The target is a bacterial DNA-binding protein of the MmcQ/YjbR family.

Target sequence: MSLLTLEEIKATCLAKAGSSAGYPFGEGTLVFKVLDRMFALISEDENPLRLNLKCDPEDAQALRAQYPAIIPGYHMNKRHWNSLLLDGSLPEKLVHELIDHSYQLVVAKMSQAQQRKLRAVDRGS

Its site combines strand residues K33, R37 and M38 with loop residues P24, F25, D36 and G73 through R79. A 63-residue minibinder faces it with two helices.

Starting binder sequence: MKSIREQIFEAMEEFYDEFDRAGSPEARRLSERLDDLFEELVMGRRPDPELLEELRELVREAR

The predicted pose of the binder on its target:
């Protein structure tokens, strides 16, 4: 287990195709979105850092039962969001997988046109 | 002084917790509507003031 830094989380989120970040609600809450849909929020001023991610509701409940640092989405829709407390207890690989899961859930609900746009951005070198 | 956007965000945080506590079918539908408003704010759109007032009334009724 390792302690993930704010910069590592930002790098992981921003590596996703079509991603961007901003502070739409003011200082302290960094929001990551793919095109125009959010897939992650991080509370930068908290210790431990709190990372909010979308999750399939059944998977979310299973994760909460297994990991004390995964809790119902704080100040979020608790059926669809988990909060990950980045206190060093969560495996780094799990955190990366959950970030990707959140991103993919958001992308999967987009129109086929939006999904094609994302594939074009990913290939556009 | 907090901006209107920040004030709405703080109210939304309270509404999420209140809707979860209420647990009714109506409260669940409001949670979905609140998610839509959340995304609108993320996109930089100005929320309809009448919508915000309606959400406040519905939270009060769901308690």
């Amino acid at each position: 287990m390792s302690l993930l830094t704010l910069e590592e989380i930002k790098a992981t989120c921003l590596a996703k195709a079509g991603s961007s970040a901003g502070y739409p609600f003011g200082e302290g809450t960094l929001v990551f979105k793919v095109l125009d849909r959010m897939f992650a929020l991080i509370s930068e001023d908290e210790n431990p850092l709190r990372l909010n991610l979308k999750c399939d509701p059944e998977d979310a409940q299973a994760l909460r039962a297994q990991y004390p640092a995964i809790i119902p989405g704080y100040h979020m829709n608790k059926r669809h969001w988990n909060s990950l407390l980045l206190d060093g207890s969560l495996p780094e690989k799990l955190v990366h997988e959950l970030i990707d899961h959140s991103y993919q859930l958001v992308v999967a609900k987009m129109s086929q046109a939006q999904q094609r746009k994302l594939r074009a951005v990913d290939r556009g070198s | 002084m907090k901006s209107i956007r920040e004030q709405i965000f703080e109210a939304m945080e309270e509404f999420y917790d209140e809707f979860d506590r209420a647990g009714s079918p109506e409260a669940r539908r409001l949670s979905e509507r609140l998610d839509d408003l959340f995304e609108e704010l993320v996109m930089g759109r100005r929320p309809d003031p009448e919508l915000l007032e309606e959400l406040r009334e519905l939270v009060r009724e769901a308690r």

Nothing here is measured in a lab: every structure and outcome is a computed prediction. Each mutant is built on and compared with the template, meaning the best design so far, and substitutions are always in the binder.

## Mutant 1: E13D/R28Y

Problem: Can E13D/R28Y be regarded as beneficial for engaging the target?

Solution: No, it is predicted to be detrimental. In the template, E13 on helix 1 rests against target H75, and R28 on helix 2 lies near the similarly charged target R79. Aspartate shortens the first side chain and tyrosine removes the charge of the second. The mutant cannot be placed reliably on the target, so its contacts are unknown, and neither substitution can be singled out.

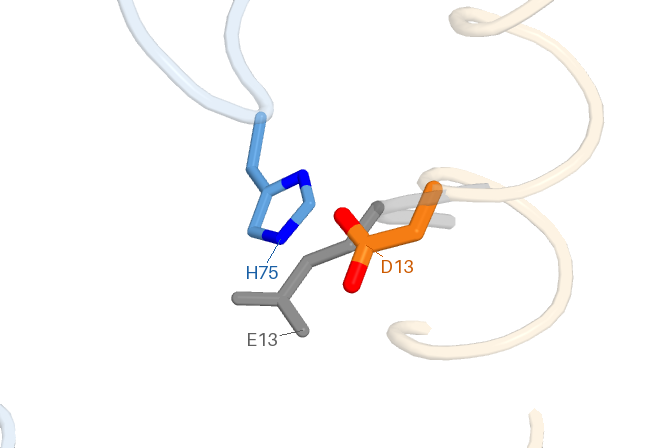
E13D near target H75, overlaid on the template's pose, with the old side chain gray, the new one orange and target residues blue. Only one of the repeated predictions is pictured each time, with dashes for its possible hydrogen bonds; some don't hold up in repeat predictions, and the text doesn't count them.

## Mutant 2: F9E/E39L

Problem: What's the binding verdict on F9E/E39L?

Solution: Unfavorable, with weaker predicted binding. The template's F9, on helix 1, lies against target F25, while its E39, on helix 2, touches target M38 and hydrogen-bonds to that residue's backbone. No dependable pose emerges for the mutant. A charge beside an aromatic ring could be costly, as could a leucine side chain that cannot hydrogen-bond, but the pair does not tell us which matters.

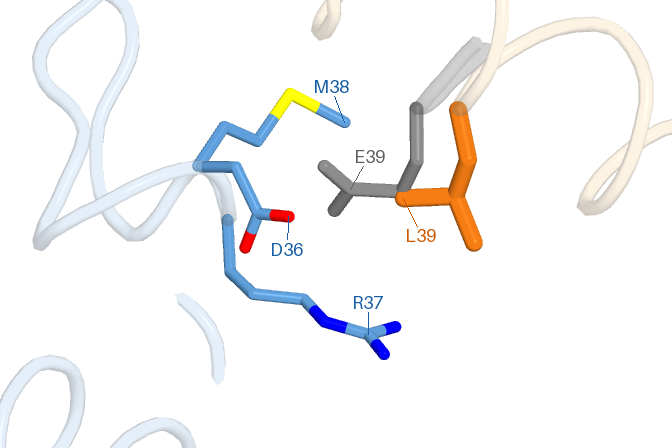
E39L overlaid on the template's pose, near target D36, R37 and M38.

## Mutant 3: F9M

Problem: If F9M were adopted, would it be worth keeping?

Solution: No, predicted binding declines. Methionine stays hydrophobic but gives up the flat ring that meets target F25, and the mutant's position on the target becomes uncertain. This template may rely on that ring-to-ring contact.

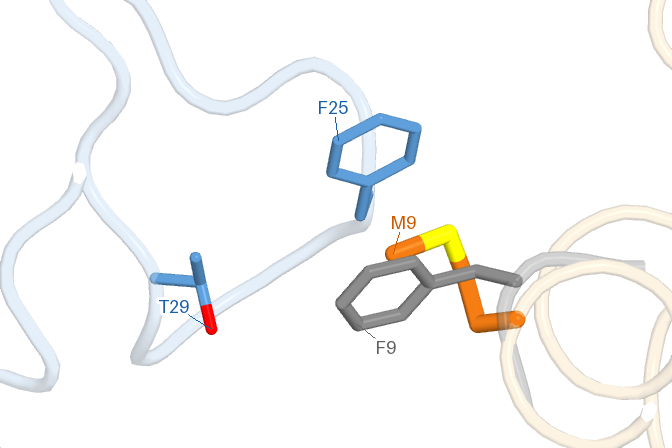
F9M overlaid on the template's pose, near target F25 and T29.

## Mutant 4: R28Y

Problem: Does R28Y on its own leave the binder's affinity intact?

Solution: No, predicted affinity drops. Removing a positive charge near target R79 should in principle ease repulsion, yet no trustworthy complex results. The template's contacts do not explain the loss.

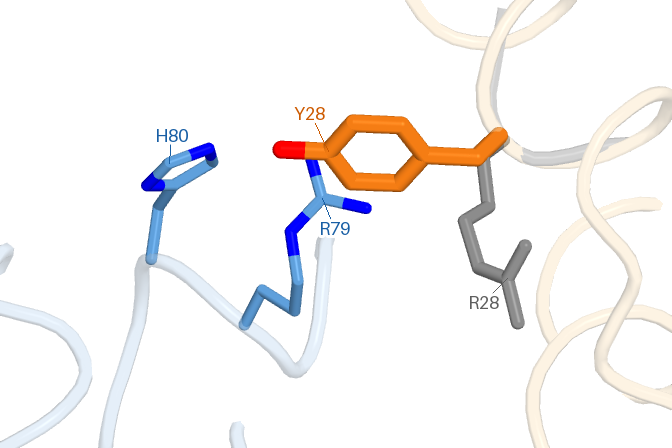
R28Y overlaid on the template's pose, near target R79 and H80.

## Mutant 5: V42A

Problem: Can V42A be regarded as beneficial for engaging the target?

Solution: Yes, it is predicted to be beneficial. Valine, on helix 2, sits against target F25, K33 and M38. Alanine still meets F25 and M38, and its backbone hydrogen-bonds to K33.

Helix 1 adjusts too. Binder E13 gains a hydrogen bond to the target H75 backbone and a salt bridge with target K78, and binder R5 moves its hydrogen bond from the backbone of target P24 to that of F25. Binder D17 loses its hydrogen bond to target H75, and binder F38 leaves target L41. The smaller side chain probably lets the helices seat more comfortably. V42A joins the template.

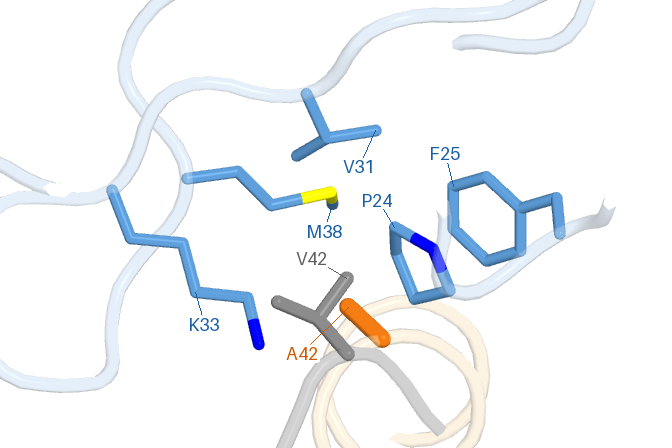
V42A among target P24, F25, V31, K33 and M38.

## Mutant 6: R28Y

Problem: What's the binding verdict on R28Y now that the template carries A42?

Solution: Unfavorable, with much weaker predicted binding. Here R28 leans on target R79 despite their shared charge, and the tyrosine mutant has no reliable pose. That contact may help this template, though the size of the loss is unexplained.

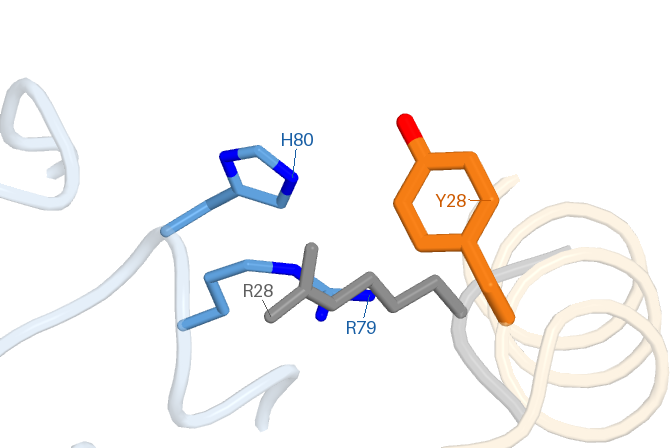
R28Y beside target R79 and H80.

## Mutant 7: M43Y

Problem: Would M43Y be worth keeping for binding purposes?

Solution: No, predicted binding falls. The template's M43, on helix 2, touches target D36, and with tyrosine the binder cannot be located with confidence. A broad, rigid ring may fit this charged loop less well than a flexible chain.

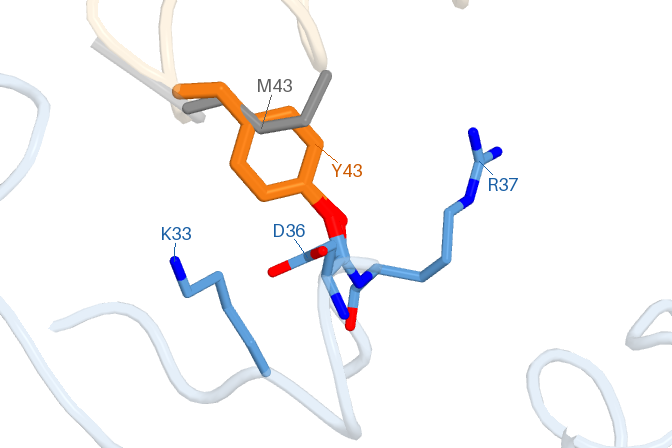
M43Y near target K33, D36 and R37.

## Mutant 8: D20E

Problem: Does D20E preserve the binder's affinity?

Solution: No, affinity is predicted to drop. On helix 1, both aspartate and glutamate rest against target K78. The charge is the same, and the extra methylene brings no new interaction. The contacts offer no clear reason for the decline.

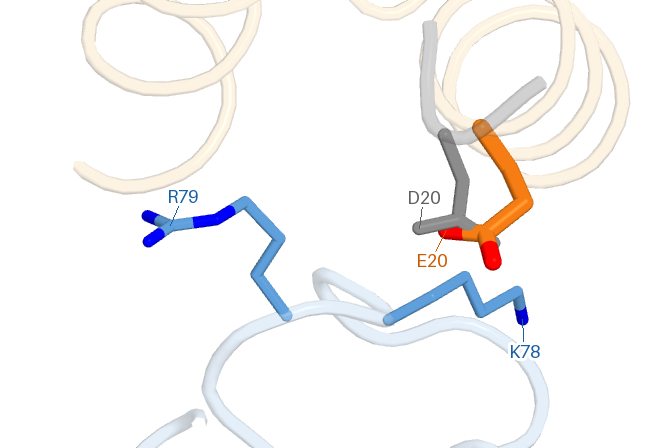
D20E beside target K78 and R79.

## Mutant 9: E39W

Problem: Can E39W be considered beneficial for engaging the target?

Solution: No, it is predicted to be highly detrimental. The template's E39 lies along target R37 and M38 and hydrogen-bonds to the M38 backbone. The mutant yields no credible pose. Tryptophan is much bulkier and, like the leucine in mutant 2, lacks a carboxylate, which suggests that this strand prefers a slender hydrogen-bond acceptor.

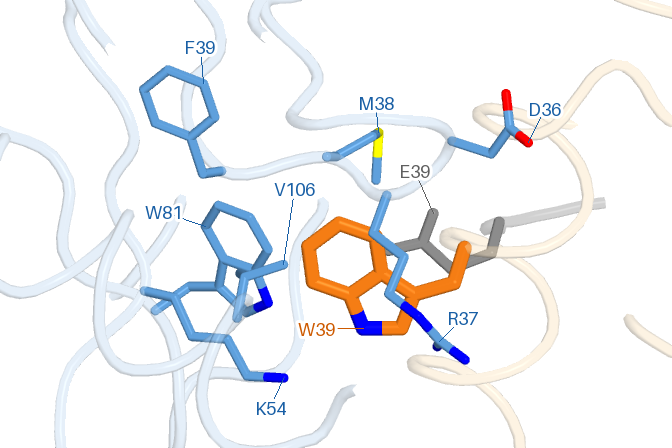
E39W with surrounding target residues, including D36, R37, M38 and W81.

## Mutant 10: Y16W/E32A

Problem: What's the binding verdict on Y16W/E32A?

Solution: Unfavorable, as predicted binding weakens. Y16, on helix 1, covers target H75, M76 and N77. Tryptophan keeps those contacts and adds a hydrogen bond to the H75 backbone. Position 32, on helix 2, has no consistent target contact as either glutamate or alanine. An added bond evidently does not guarantee a gain, and the loss cannot be assigned to either substitution.

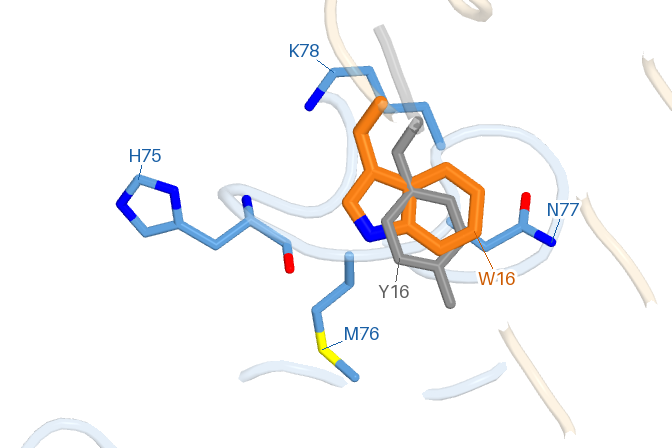
Y16W against target H75, M76, N77 and K78.

## Mutant 11: M43R

Problem: If M43R were adopted, would it be worth keeping?

Solution: Yes, predicted binding improves. Arginine retains methionine's contact with target D36 and adds a salt bridge to it, although it also comes near the positive target R37. Unlike tyrosine, it offers a flexible chain with a charge complementary to D36, which plausibly outweighs the repulsion. M43R is carried forward.

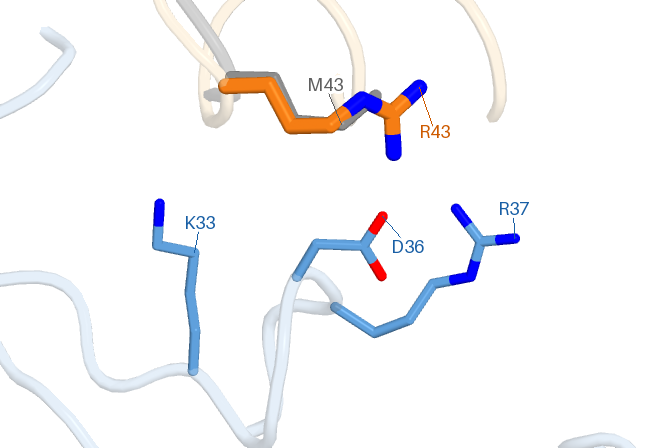
M43R near target K33, D36 and R37.

## Mutant 12: M12F/D17Q

Problem: Does M12F/D17Q leave the binder's affinity unchanged?

Solution: No, predicted affinity actually increases. Both positions are on helix 1. Residue 12 makes no lasting target contact before or after, and D17's salt bridge with target K78 gives way to a faint touch from glutamine. Binder R43 also loses its salt bridge with target D36.

These losses do not explain a gain. Phenylalanine might improve the binder's own packing, or glutamine its helix stability, but neither is tested alone. Both enter the template.

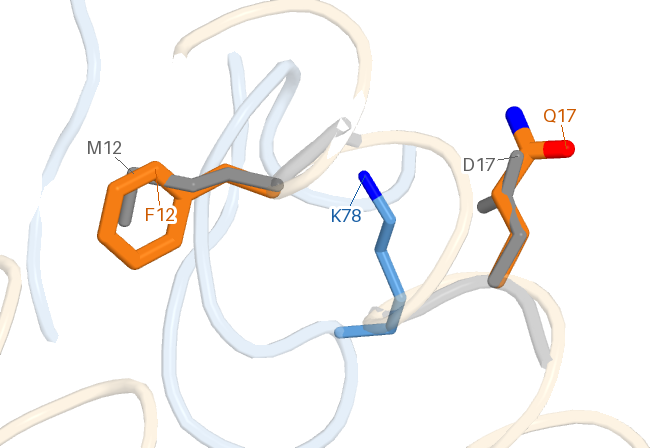
D17Q and M12F, shown with target K78.

## Mutant 13: E13M

Problem: Can E13M be regarded as beneficial for engaging the target?

Solution: No, it is predicted to be very harmful. The template's E13 nestles against target Y74 and H75, hydrogen-bonds to the H75 backbone and forms a salt bridge with target K78. Methionine keeps only a packing contact with H75. Since the two side chains are similar in length, the missing carboxylate is the likely cause.

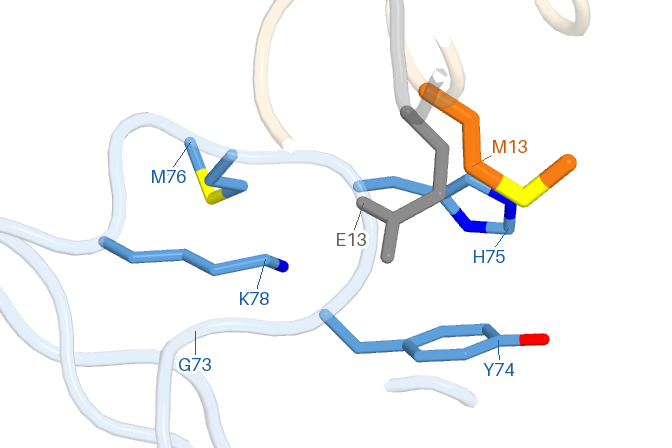
E13M beside target G73, Y74, H75, M76 and K78.

## Mutant 14: F38M

Problem: What's the binding verdict on F38M?

Solution: Favorable, with stronger predicted binding. Binder F38, on helix 2, fills a hydrophobic patch formed by target F25, M38 and M76. Methionine reaches the same residues, and binder F9 gains contact with target H75. A pliable chain may follow this surface better than a rigid ring, letting helix 1 settle in too. The template takes on F38M.

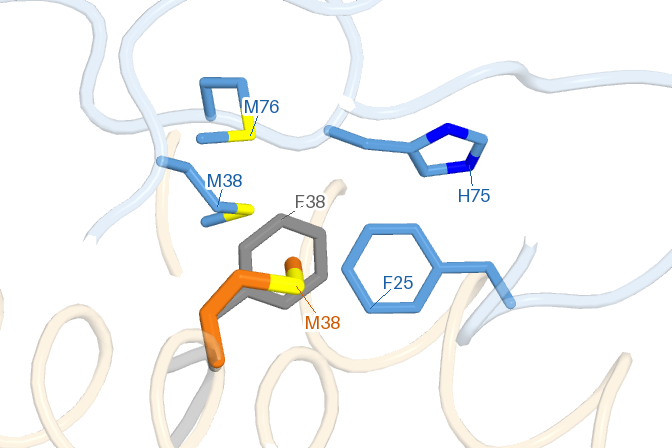
Binder substitution F38M among target F25, M38, H75 and M76.

## Mutant 15: F9M

Problem: Would F9M be worth keeping in the present template?

Solution: Not especially, as predicted binding barely changes. Like phenylalanine, methionine touches target F25 and H75, and its backbone adds a hydrogen bond to H75. Binder R5 gains contact with target F25 and a hydrogen bond to the target P24 backbone, while binder A42 loses contact with F25.

This substitution hurts in mutant 3, so the ring seems to matter less once the rest of the interface has changed. The template retains F9.

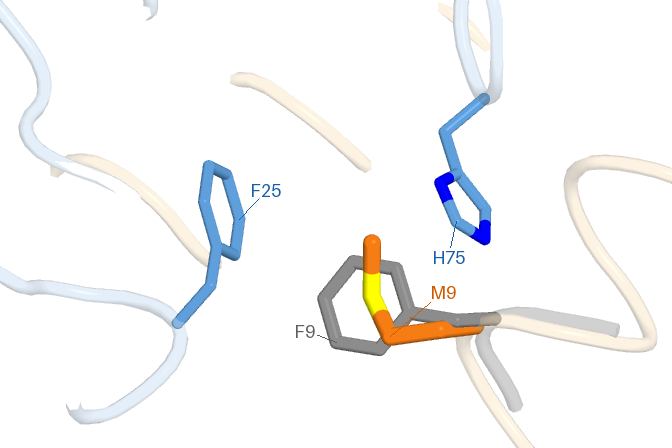
F9M against target F25 and H75.

## Mutant 16: R28Y

Problem: Does R28Y leave the affinity of this template intact?

Solution: Yes, predicted affinity is essentially intact. Tyrosine rests against target R79 as arginine does, without the like charge, yet brings no gain. Set beside mutants 4 and 6, this suggests that the improved interface tolerates a change that earlier templates cannot. R28 stays.

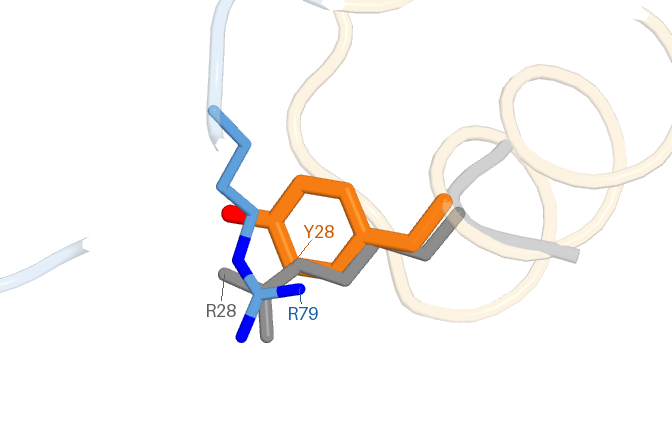
R28Y beside target R79.

## Mutant 17: E13Y/R43Q

Problem: Can E13Y/R43Q be considered beneficial for engaging the target?

Solution: No, it is predicted to be severely detrimental, and no dependable pose is found. Tyrosine removes the carboxylate that ties binder position 13 to target H75 and K78. Glutamine removes the charge of binder R43, which touches target D36 and lies near R37. Mutant 13 makes E13Y the natural suspect, but the share of R43Q is unknown.

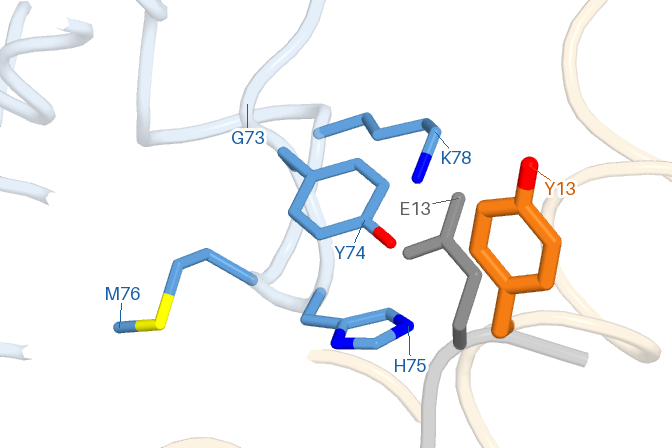
E13Y beside target G73, Y74, H75, M76 and K78.

## Mutant 18: F12Y/E13D

Problem: What's the binding verdict on F12Y/E13D?

Solution: Unfavorable, with far weaker predicted binding. Binder residue 12 only grazes target H75 with either ring. Aspartate at 13 still touches and hydrogen-bonds to H75, but lacks glutamate's bond to that residue's backbone, its contact with target Y74 and its salt bridge with target K78.

Elsewhere, binder R5 trades its hydrogen bond to the target F25 backbone for a packing contact, and binder D20 and R28 lose touch with target K78 and R79, respectively. Aspartate may simply be too short, though F12Y could also contribute.

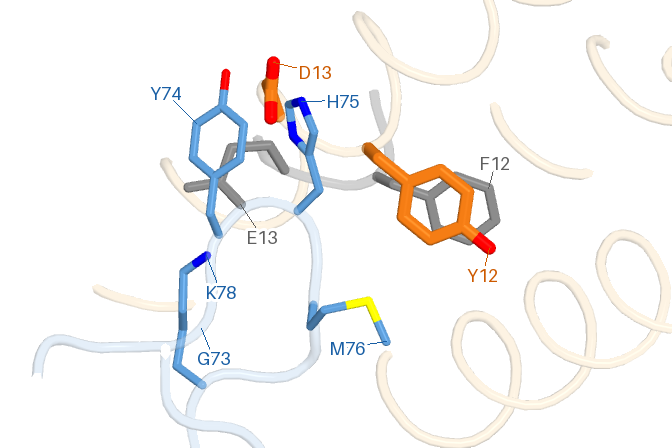
E13D and F12Y, shown with target G73, Y74, H75, M76 and K78.

## Mutant 19: D35L

Problem: If D35L were adopted, would it be worth keeping?

Solution: No, predicted binding declines sharply. The template's D35, on helix 2, sits against target N77 and hydrogen-bonds to it. Leucine has a similar branched shape but cannot make that bond, and the mutant has no reliable placement. The polar pairing is probably an important anchor.

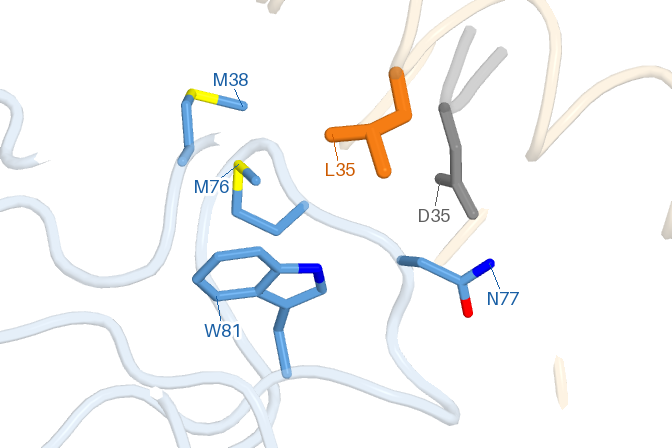
D35L overlaid on the template's pose, near target M38, M76, N77 and W81.

## The overall best design

The best design is mutant 14, which carries M12F/D17Q/F38M/V42A/M43R. Its interface is modelled with confidence, and its predicted binding is far better than the starting design's.

Final binder sequence: MKSIREQIFEAFEEFYQEFDRAGSPEARRLSERLDDLMEELARGRRPDPELLEELRELVREAR

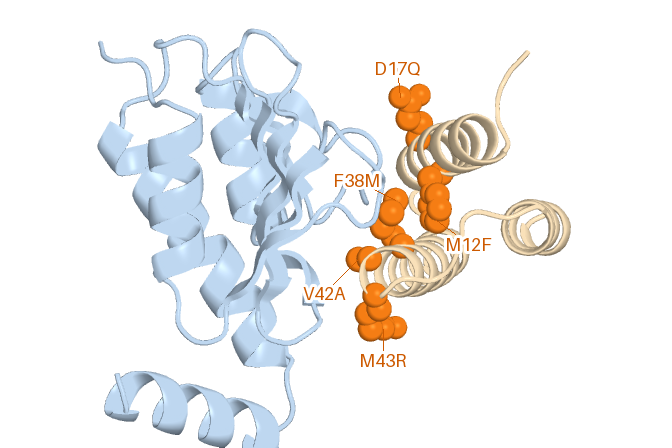
The whole final complex, with the target pale blue, the binder pale orange and side chains that differ from the start shown as orange spheres.

## What this target wants

The predictions favor a close, uncrowded hydrophobic fit around target F25, M38 and M76. Binder position 38 does better with methionine than phenylalanine, and position 42 with alanine than valine. Position 9 meets target F25 and H75 with phenylalanine, and methionine is tolerated only in the improved template. Binder R5 and L41 also contact F25.

Around this patch, the predictions favor polar anchors: binder E13 for the target H75 backbone and K78, binder D35 for target N77, and binder E39 for the target M38 backbone. Hydrophobic replacements at these positions bring large predicted losses and are best avoided.

At the edges, binder position 43 favors arginine over methionine or tyrosine beside target D36, though its salt bridge does not persist. Position 20 prefers aspartate to glutamate, and tyrosine at 28 is neutral at best. Binder Y16 covers target H75 through N77, with no evidence that a larger ring helps, and F12 and Q17 are supported only as a pair. Overall, the predictions favor preserving the polar anchors and avoiding added bulk against the target's strands.